# Fitting a nanobody to a FeoA domain protein

The site on this target, a FeoA domain protein from Chloracidobacterium, posed a problem of mixed chemistry. Leucine and proline side chains lay among glutamines, aspartates and arginines, spread over helices, strands and loops. A binder covering such a surface gains by shielding the nonpolar groups from water, but must replace the hydrogen bonds that buried polar groups give up.

All structures and outcomes here were computed from a structural model, so they are plausible predictions that no measurement has verified.

Target sequence: MKRWLAALRPSSATSATPQTLADVPAGERVRVRRLLDMDGAETLRERGLCETSEVRVIADGDPLVCSVLGVRMTLNRHTAQGILVERLP

Starting nanobody: QVQLQESGGGLVQPGGSLRLSCSASGSFSFILLGGWYRQALGKQRELVANIGSRGSTNYIDSVKGRFTISRDNAKNMVYLQMNSLKPEDTAVYFCNAVVLYPDSDWDYEKYWGQGTQVTVSS

In silico complex, binder last:
């Protein structure tokens, strides 16, 4: 983690830590950066869950509930672990 | 390049426990997901459990309540505690890691260990 390059980071608590949608607390807004290679990824893109999309996590349990383009979606945890995100300011 | 090495497999009686460990070494940015898969003789490899960088977990139904996945980010370790083992848990267990490269347009690569045999037999 810390050794490469972003190894500029002496602290373990960094904003550079990547996370999946399944790791995002309820109430947080994130931007989709990548859908990992998984079954159903193209269907997620067709439903608006694609790279650059803004997503708000509504409920962070099992299942995860999020909002994309004002539409609520329910995702199982496995699917949410396939969606790479970064936090919005 | 990342190398994954499993340990902790072996022979155990039904009802017993084993703890699998997976050590990641090499040149890598960030382990996004750590996971354990298994492949029984004559069957396809299946997910057992995985864990995200901030601790989100997922298990298949057949192991819920018996297996616990955990990770130690400081040591680049992923663990699978297997309790109440049954003969149907007999398989080769493979560690898997999804490594992310944020500075390379959020590219990722998947890596696999060579596997460790778990045999549950009376």
């Amino acid at each position: 983690m810390k050794r490469w390059l972003a190894a500029l980071r002496p602290s373990s608590a960094t904003s550079a830590t990547p996370q999946t949608l399944a790791d995002v607390p309820a109430g947080e807004r994130v931007r989709v950066r990548r859908l990992l290679d998984m079954d159903g990824a193209e269907t997620l893109r067709e439903r608006g869950l694609c790279e650059t999309s803004e997503v708000r996590v509504i409920a962070d349990g099992d299942p995860l509930v999020c909002s994309v383009l004002g539409v609520r979606m329910t995702l199982n945890r496995h699917t949410a672990q396939g969606i790479l995100v970064e936090r919005l300011p | 390049q990342v190398q994954l090495q499993e340990s902790g497999g072996g022979l155990v009686q039904p009802g017993g426990s084993l703890r699998l460990s997976c050590s990641a070494s090499g040149s890598f940015s960030f382990i996004l997901l750590g996971g354990w898969y298994r492949q029984a003789l004559g069957k396809q490899r299946e997910l057992v459990a995985n864990i995200g960088s901030r601790g989100s977990t997922n298990y298949i139904d057949s192991v819920k309540g018996r297996f616990t996945i955990s990770r130690d980010n400081a040591k680049n370790m992923v663990y699978l505690q297997m309790n109440s083992l049954k003969p149907e848990d007999t398989a080769v267990y493979f560690c898997n890691a999804v490594v992310l490269y944020p500075d390379s347009d959020w590219d990722y690569e998947k890596y696999w260990g060579q596997g460790t045999q778990v045999t549950v037999s009376s």

Residues are numbered sequentially along each chain, without an antibody numbering scheme. At the start, all three binding loops (CDR1, CDR2 and CDR3) touched the target. A script made each variant by editing the best design so far, called the parent sequence.

## 1. F28Y, L33R and W106Y

Combining F28Y and L33R in CDR1 with W106Y in CDR3 was predicted to impair binding. Binder F28 had made no lasting contact, but L33 had rested against target T20 and Q81, and W106 had covered target P18, R33, L84 and E86. The variant could not be placed reliably, so its contacts were unknown. A charge at binder position 33 or a smaller ring at 106 may have spoiled the packing.

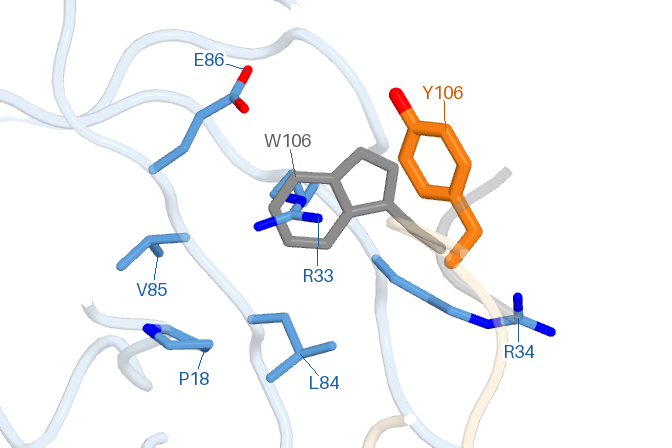
W106Y near target P18, R33, L84 and E86, with the old side chain in gray, the new one in orange and target residues in blue. In every panel, a dashed line is a polar contact in that particular model; the description keeps to bonds found in a majority of the models.

## 2. L32F, I51M and Y108G

The edits L32F, I51M and Y108G, one in each loop, impaired predicted binding. Binder L32 had lain against target Q19, T20 and L84, while I51 only grazed target Q81. Binder Y108 had contacted target R34 and L36 and hydrogen-bonded to the backbone of D37. No dependable pose emerged. Losing the tyrosine side chain was a plausible cost, though inseparable from the other edits. The starting design remained the parent sequence.

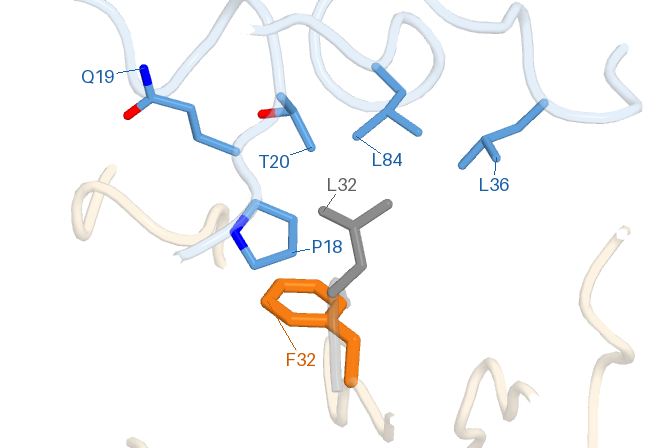
L32F, with the variant laid onto the parent's pose, beside target Q19, T20 and L84.

## 3. N50Q and R54Y

Together, the CDR2 edits N50Q and R54Y were predicted to improve binding. Binder N50 had hydrogen-bonded to target Q81. Glutamine, one methylene longer, kept that bond, lay against Q81 and added a backbone hydrogen bond to it. Binder Y54 retained the arginine's contacts with target Q19 and D23, reached T17, and bonded through its backbone to D23. Either the longer amide or the broad aromatic ring could have given a closer fit. Both edits were carried forward.

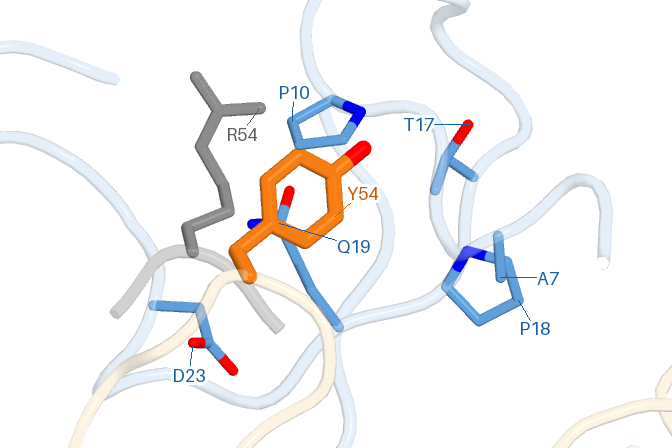
R54Y with target T17, P18, Q19 and D23.

## 4. F30R, Q50N and W106Y

Predicted binding was impaired by F30R, the reversion Q50N and W106Y. In the parent sequence, F30 of CDR1 and W106 both touched target P18, and binder Q50 engaged target Q81. Aromatic faces pair well with proline rings, so altering both may have loosened that patch. With three edits and an uncertain pose, however, no single cause could be assigned, and none of the edits was kept.

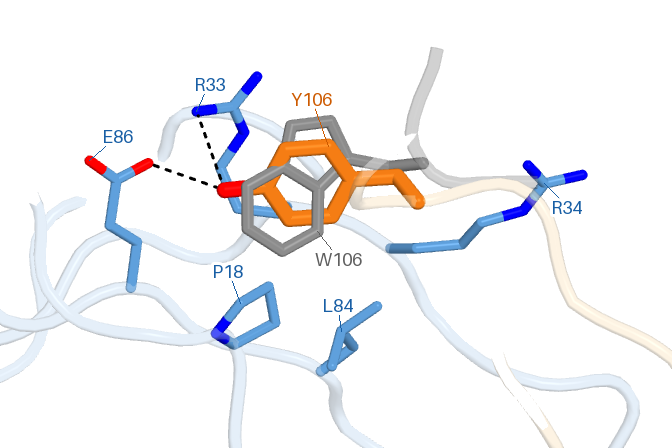
W106Y among target P18, R33, R34 and L84.

## 5. S56H

The single CDR2 edit S56H was predicted to impair binding. The serine had fitted against target A22 and D23, using both backbone and side chain to hydrogen-bond to D23 and Q81. Histidine still touched and bonded to D23 and kept the backbone bond to Q81, but lost the rest. Binder Q50 also lost its contacts with target Q81. The ring was probably too bulky for this close polar network, and serine stayed.

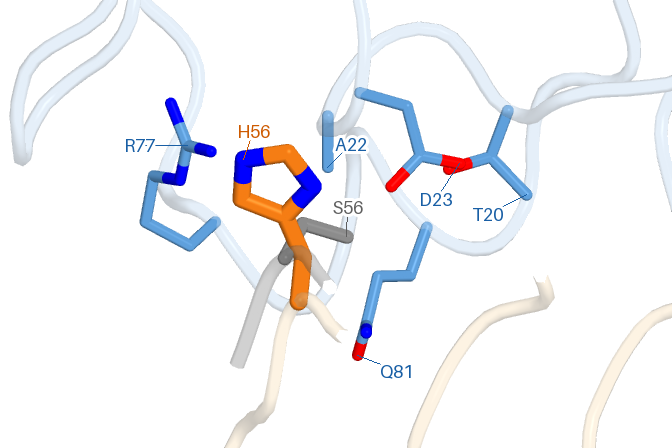
S56H beside target A22, D23 and Q81.

## 6. F28I and L33Y

Pairing F28I with L33Y in CDR1 was predicted to impair binding severely. Binder F28 had no regular partner, whereas L33 sat against target T20 and Q81. Crowding by the larger tyrosine was therefore the likelier explanation, although F28I might have changed the loop's shape. The model offered no trustworthy pose to distinguish these possibilities.

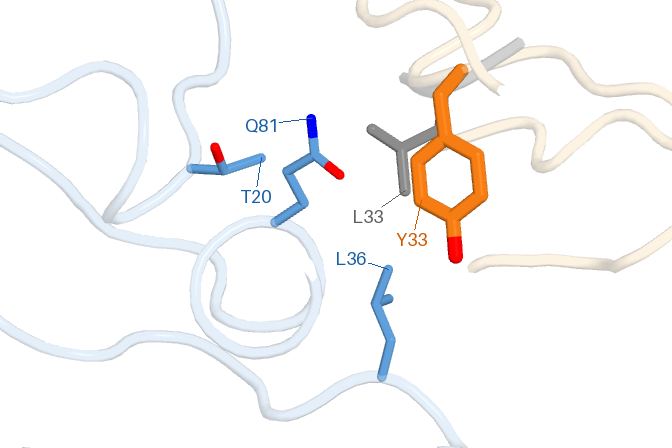
L33Y with target T20, L36 and Q81.

## 7. W106T

On its own, W106T impaired modelled binding. The tryptophan had spanned target P18, R33 and L84 while its backbone hydrogen-bonded to R34. The new contacts were unresolved, but a small, branched threonine presumably could not cover the same surface as an indole ring.

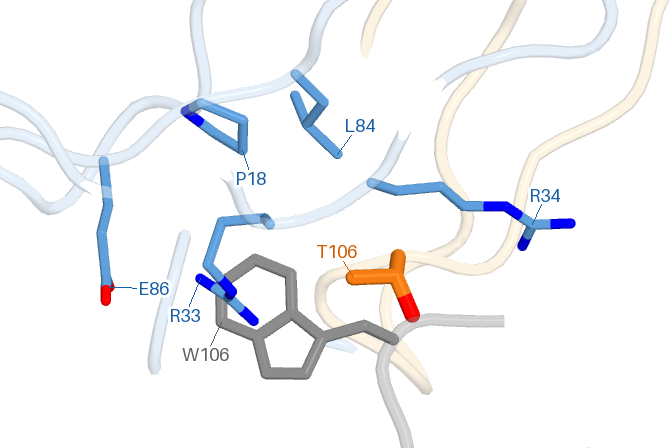
W106T near target P18, R33, R34 and L84.

## 8. W106R

The edit W106R was predicted to impair binding, and it left the pose uncertain. Arginine is long, but it would bring positive charge near target R33 and R34 and offer less nonpolar surface to P18 and L84. Taken with the threonine variant and the two containing tyrosine here, this suggested a preference for tryptophan's large aromatic face.

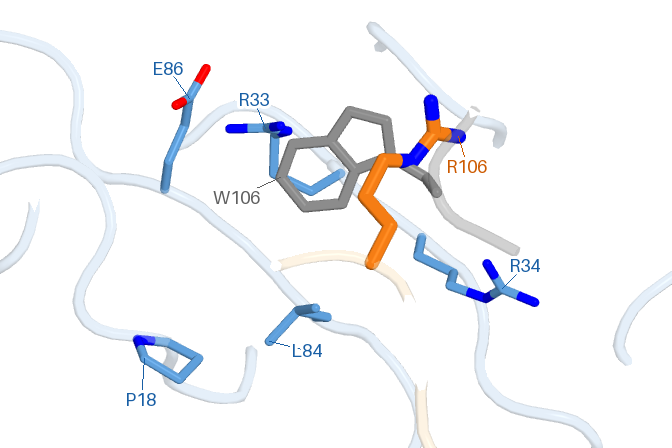
W106R alongside target P18, R33, R34 and L84.

## 9. L32M and Y54E

A variant carrying L32M and Y54E showed impaired binding in the prediction. Binder L32 had touched target Q19, T20 and L84, and Y54 had lain across target T17, Q19 and D23. Neither replacement could be located with confidence. Glutamate removed a ring and may have been repelled by D23, though the more flexible methionine could also have contributed.

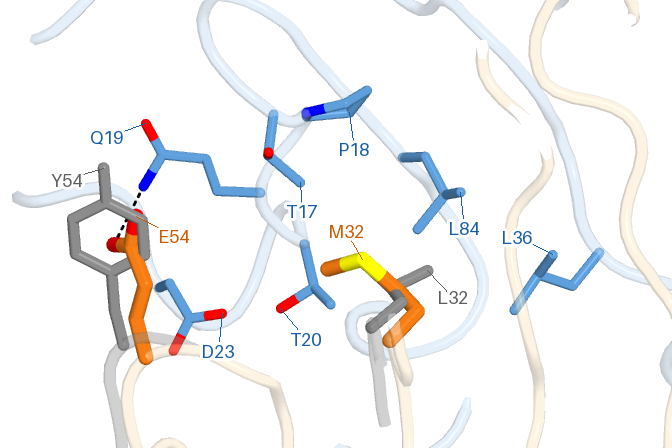
L32M and Y54E with target T17, Q19, T20, D23 and L84.

## 10. D107S and Y108K

The adjacent CDR3 edits D107S and Y108K were predicted to impair binding greatly. Binder D107 had formed a salt bridge with target R34, while Y108 contacted target R34, L36 and the backbone of D37. No reliable pose was found. The pair removed a negative charge and an aromatic ring and added a positive charge, probably a poor match for the target's arginine.

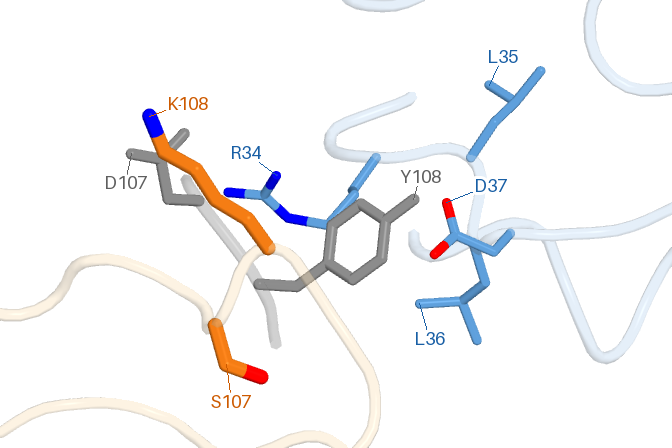
D107S and Y108K near target R34, L36 and D37.

## 11. G52D and W106R

Combining G52D in CDR2 with W106R sharply impaired predicted binding. Binder G52 had only brushed target D23 and Q81, in contrast to the extensive contacts of W106, and the variant's own contacts were undetermined. Because W106R alone had done less harm to the same parent sequence, the aspartate appeared to add a penalty.

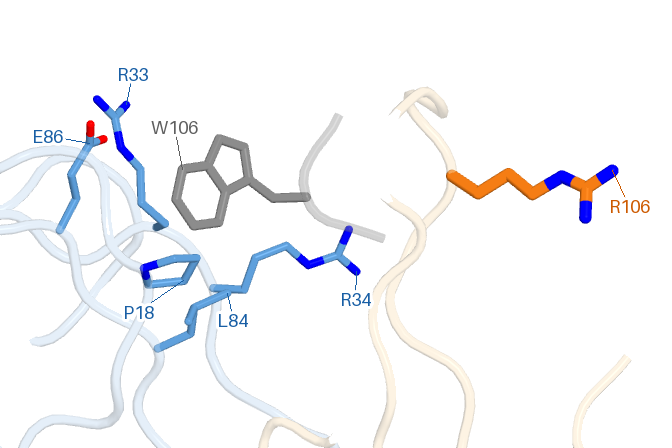
W106R, with the variant overlaid on the parent's pose, near target P18, R33, R34 and L84.

## 12. G52K

With G52K alone, binding was predicted to be strongly impaired, and no convincing pose remained. Glycine's slight contact with target D23 and Q81 did not necessarily mean that there was room to spare. A long lysine may have crowded these residues, on which binder Q50 and S56 relied for hydrogen bonds.

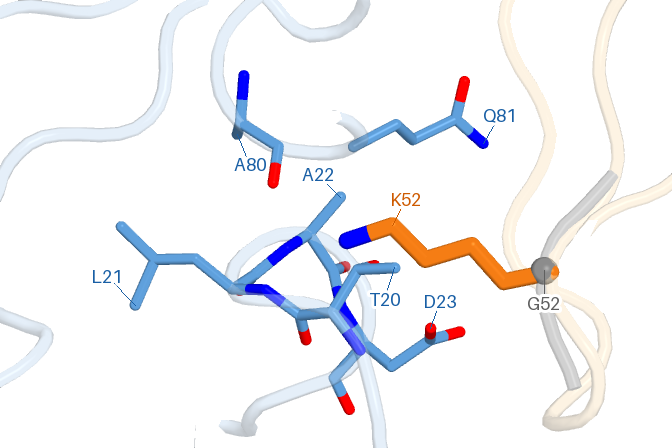
G52K, with the variant superimposed on the parent's pose, among target T20, A22, D23 and Q81.

## 13. G52D

In isolation, G52D was predicted to impair binding severely. Its pose was unresolved, but a carboxylate in place of glycine could have been repelled by target D23. Since positive lysine had also fared badly, limited space or the cost of burying either charge was the more general inference. The parent sequence was still variant 3.

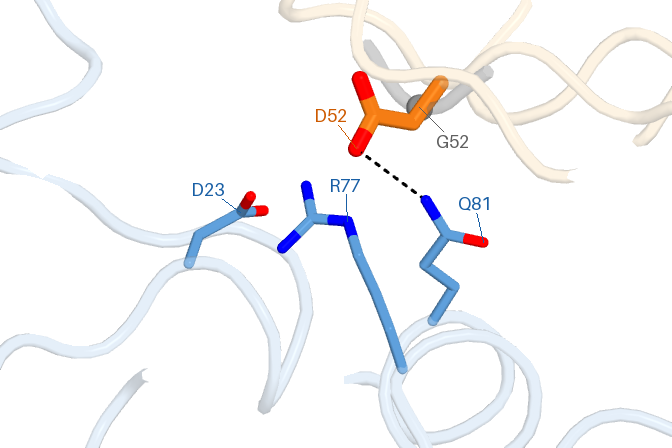
G52D beside target D23, R77 and Q81.

## 14. N58S

The CDR2 edit N58S was predicted to improve binding. Serine preserved the asparagine's contacts with target R77 and H78 and added a hydrogen bond to Q81. Elsewhere, binder Q50 gained a hydrogen bond to target H78, and W106 reached target V85. The shorter side chain may have let the loop settle more snugly against this helix. The edit joined the parent sequence.

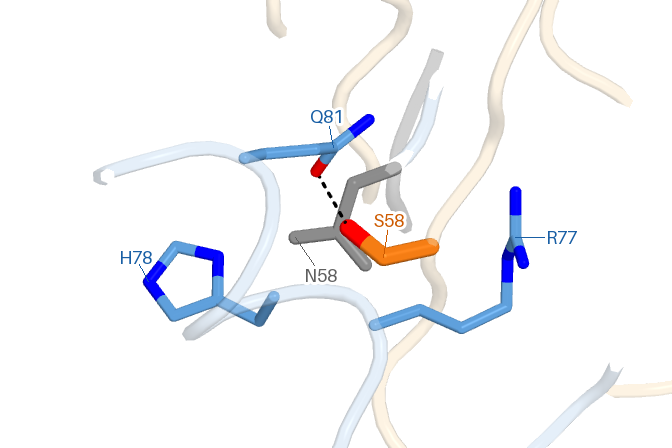
N58S with target R77, H78 and Q81.

## 15. S29R, G52S and L100R

Introduced together, S29R, G52S and L100R improved predicted binding. Binder position 29, in CDR1, had no persistent contact before or after. Binder S52 formed a hydrogen bond to target D23, which suggested that a small, neutral side chain could fit where lysine and aspartate had not.

In CDR3, R100 gave up the leucine's contacts with target P18 and L84. The pose also shifted, with binder L32 and L33 leaving target T20, and W106 leaving target V85. The new bond may have helped offset these losses, but no edit could be credited alone. All three were carried forward.

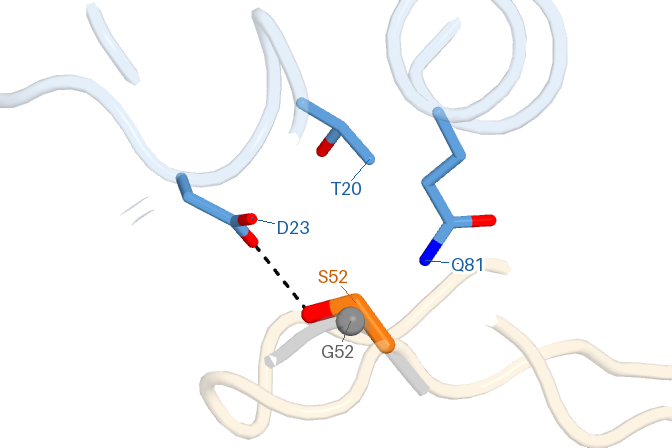
G52S near target T20, D23 and Q81.

## 16. R100P

The CDR3 edit R100P was predicted to improve binding and was kept. Neither arginine nor proline touched the target consistently, so direct contacts at this position did not explain the gain. Proline restricts the backbone and might have steadied the loop, in keeping with new packing between binder W106 and target R34. Removing a positive charge could also have helped.

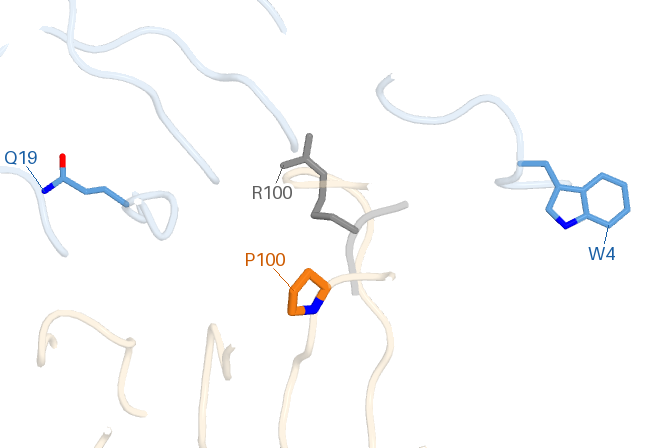
R100P with target W4 and Q19.

## The resulting design and its lessons

Variant 16 was the best overall, with predicted binding far better than at the start and a confidently modelled interface. It carried S29R, N50Q, G52S, R54Y, N58S and L100P.

Final nanobody: QVQLQESGGGLVQPGGSLRLSCSASGSFRFILLGGWYRQALGKQRELVAQISSYGSTSYIDSVKGRFTISRDNAKNMVYLQMNSLKPEDTAVYFCNAVVPYPDSDWDYEKYWGQGTQVTVSS

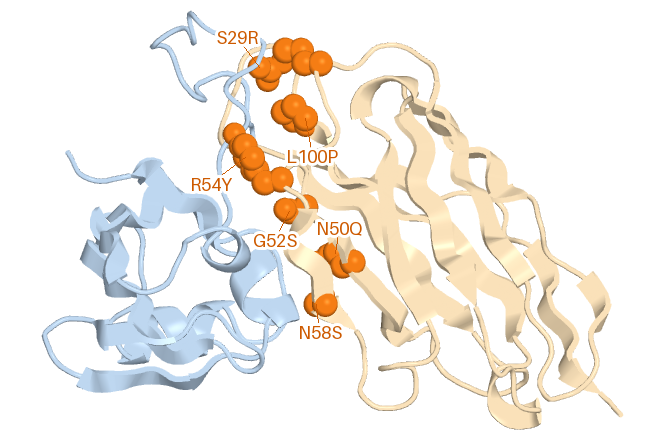
The whole final complex, with the target in pale blue, the binder in pale orange and side chains that differ from the start as orange spheres.

The predictions favored neutral hydrogen-bonding groups in CDR2, facing the target's helices. Small serines at binder positions 52, 56 and 58 engaged target D23 or Q81, while binder Q50 linked target H78 and Q81. Beside them, binder Y54 covered target T17, Q19 and D23.

Across the strands and loops, the predictions favored aromatic and nonpolar side chains. The clearest case was binder W106, against target P18, R33, R34 and L84. Binder F30, L32, L33 and Y108 supplied further packing, and acidic D107 paired with target R34, although these were edited only in combinations. Proline was preferred to arginine at binder position 100.

The changes to avoid, by these predictions, were charged side chains at binder position 52, a bulky ring at 56 and replacement of W106. Combined edits also cautioned against larger residues at binder position 33, an acid near target D23, and trading the acidic and aromatic pair beside target R34 for a positive charge.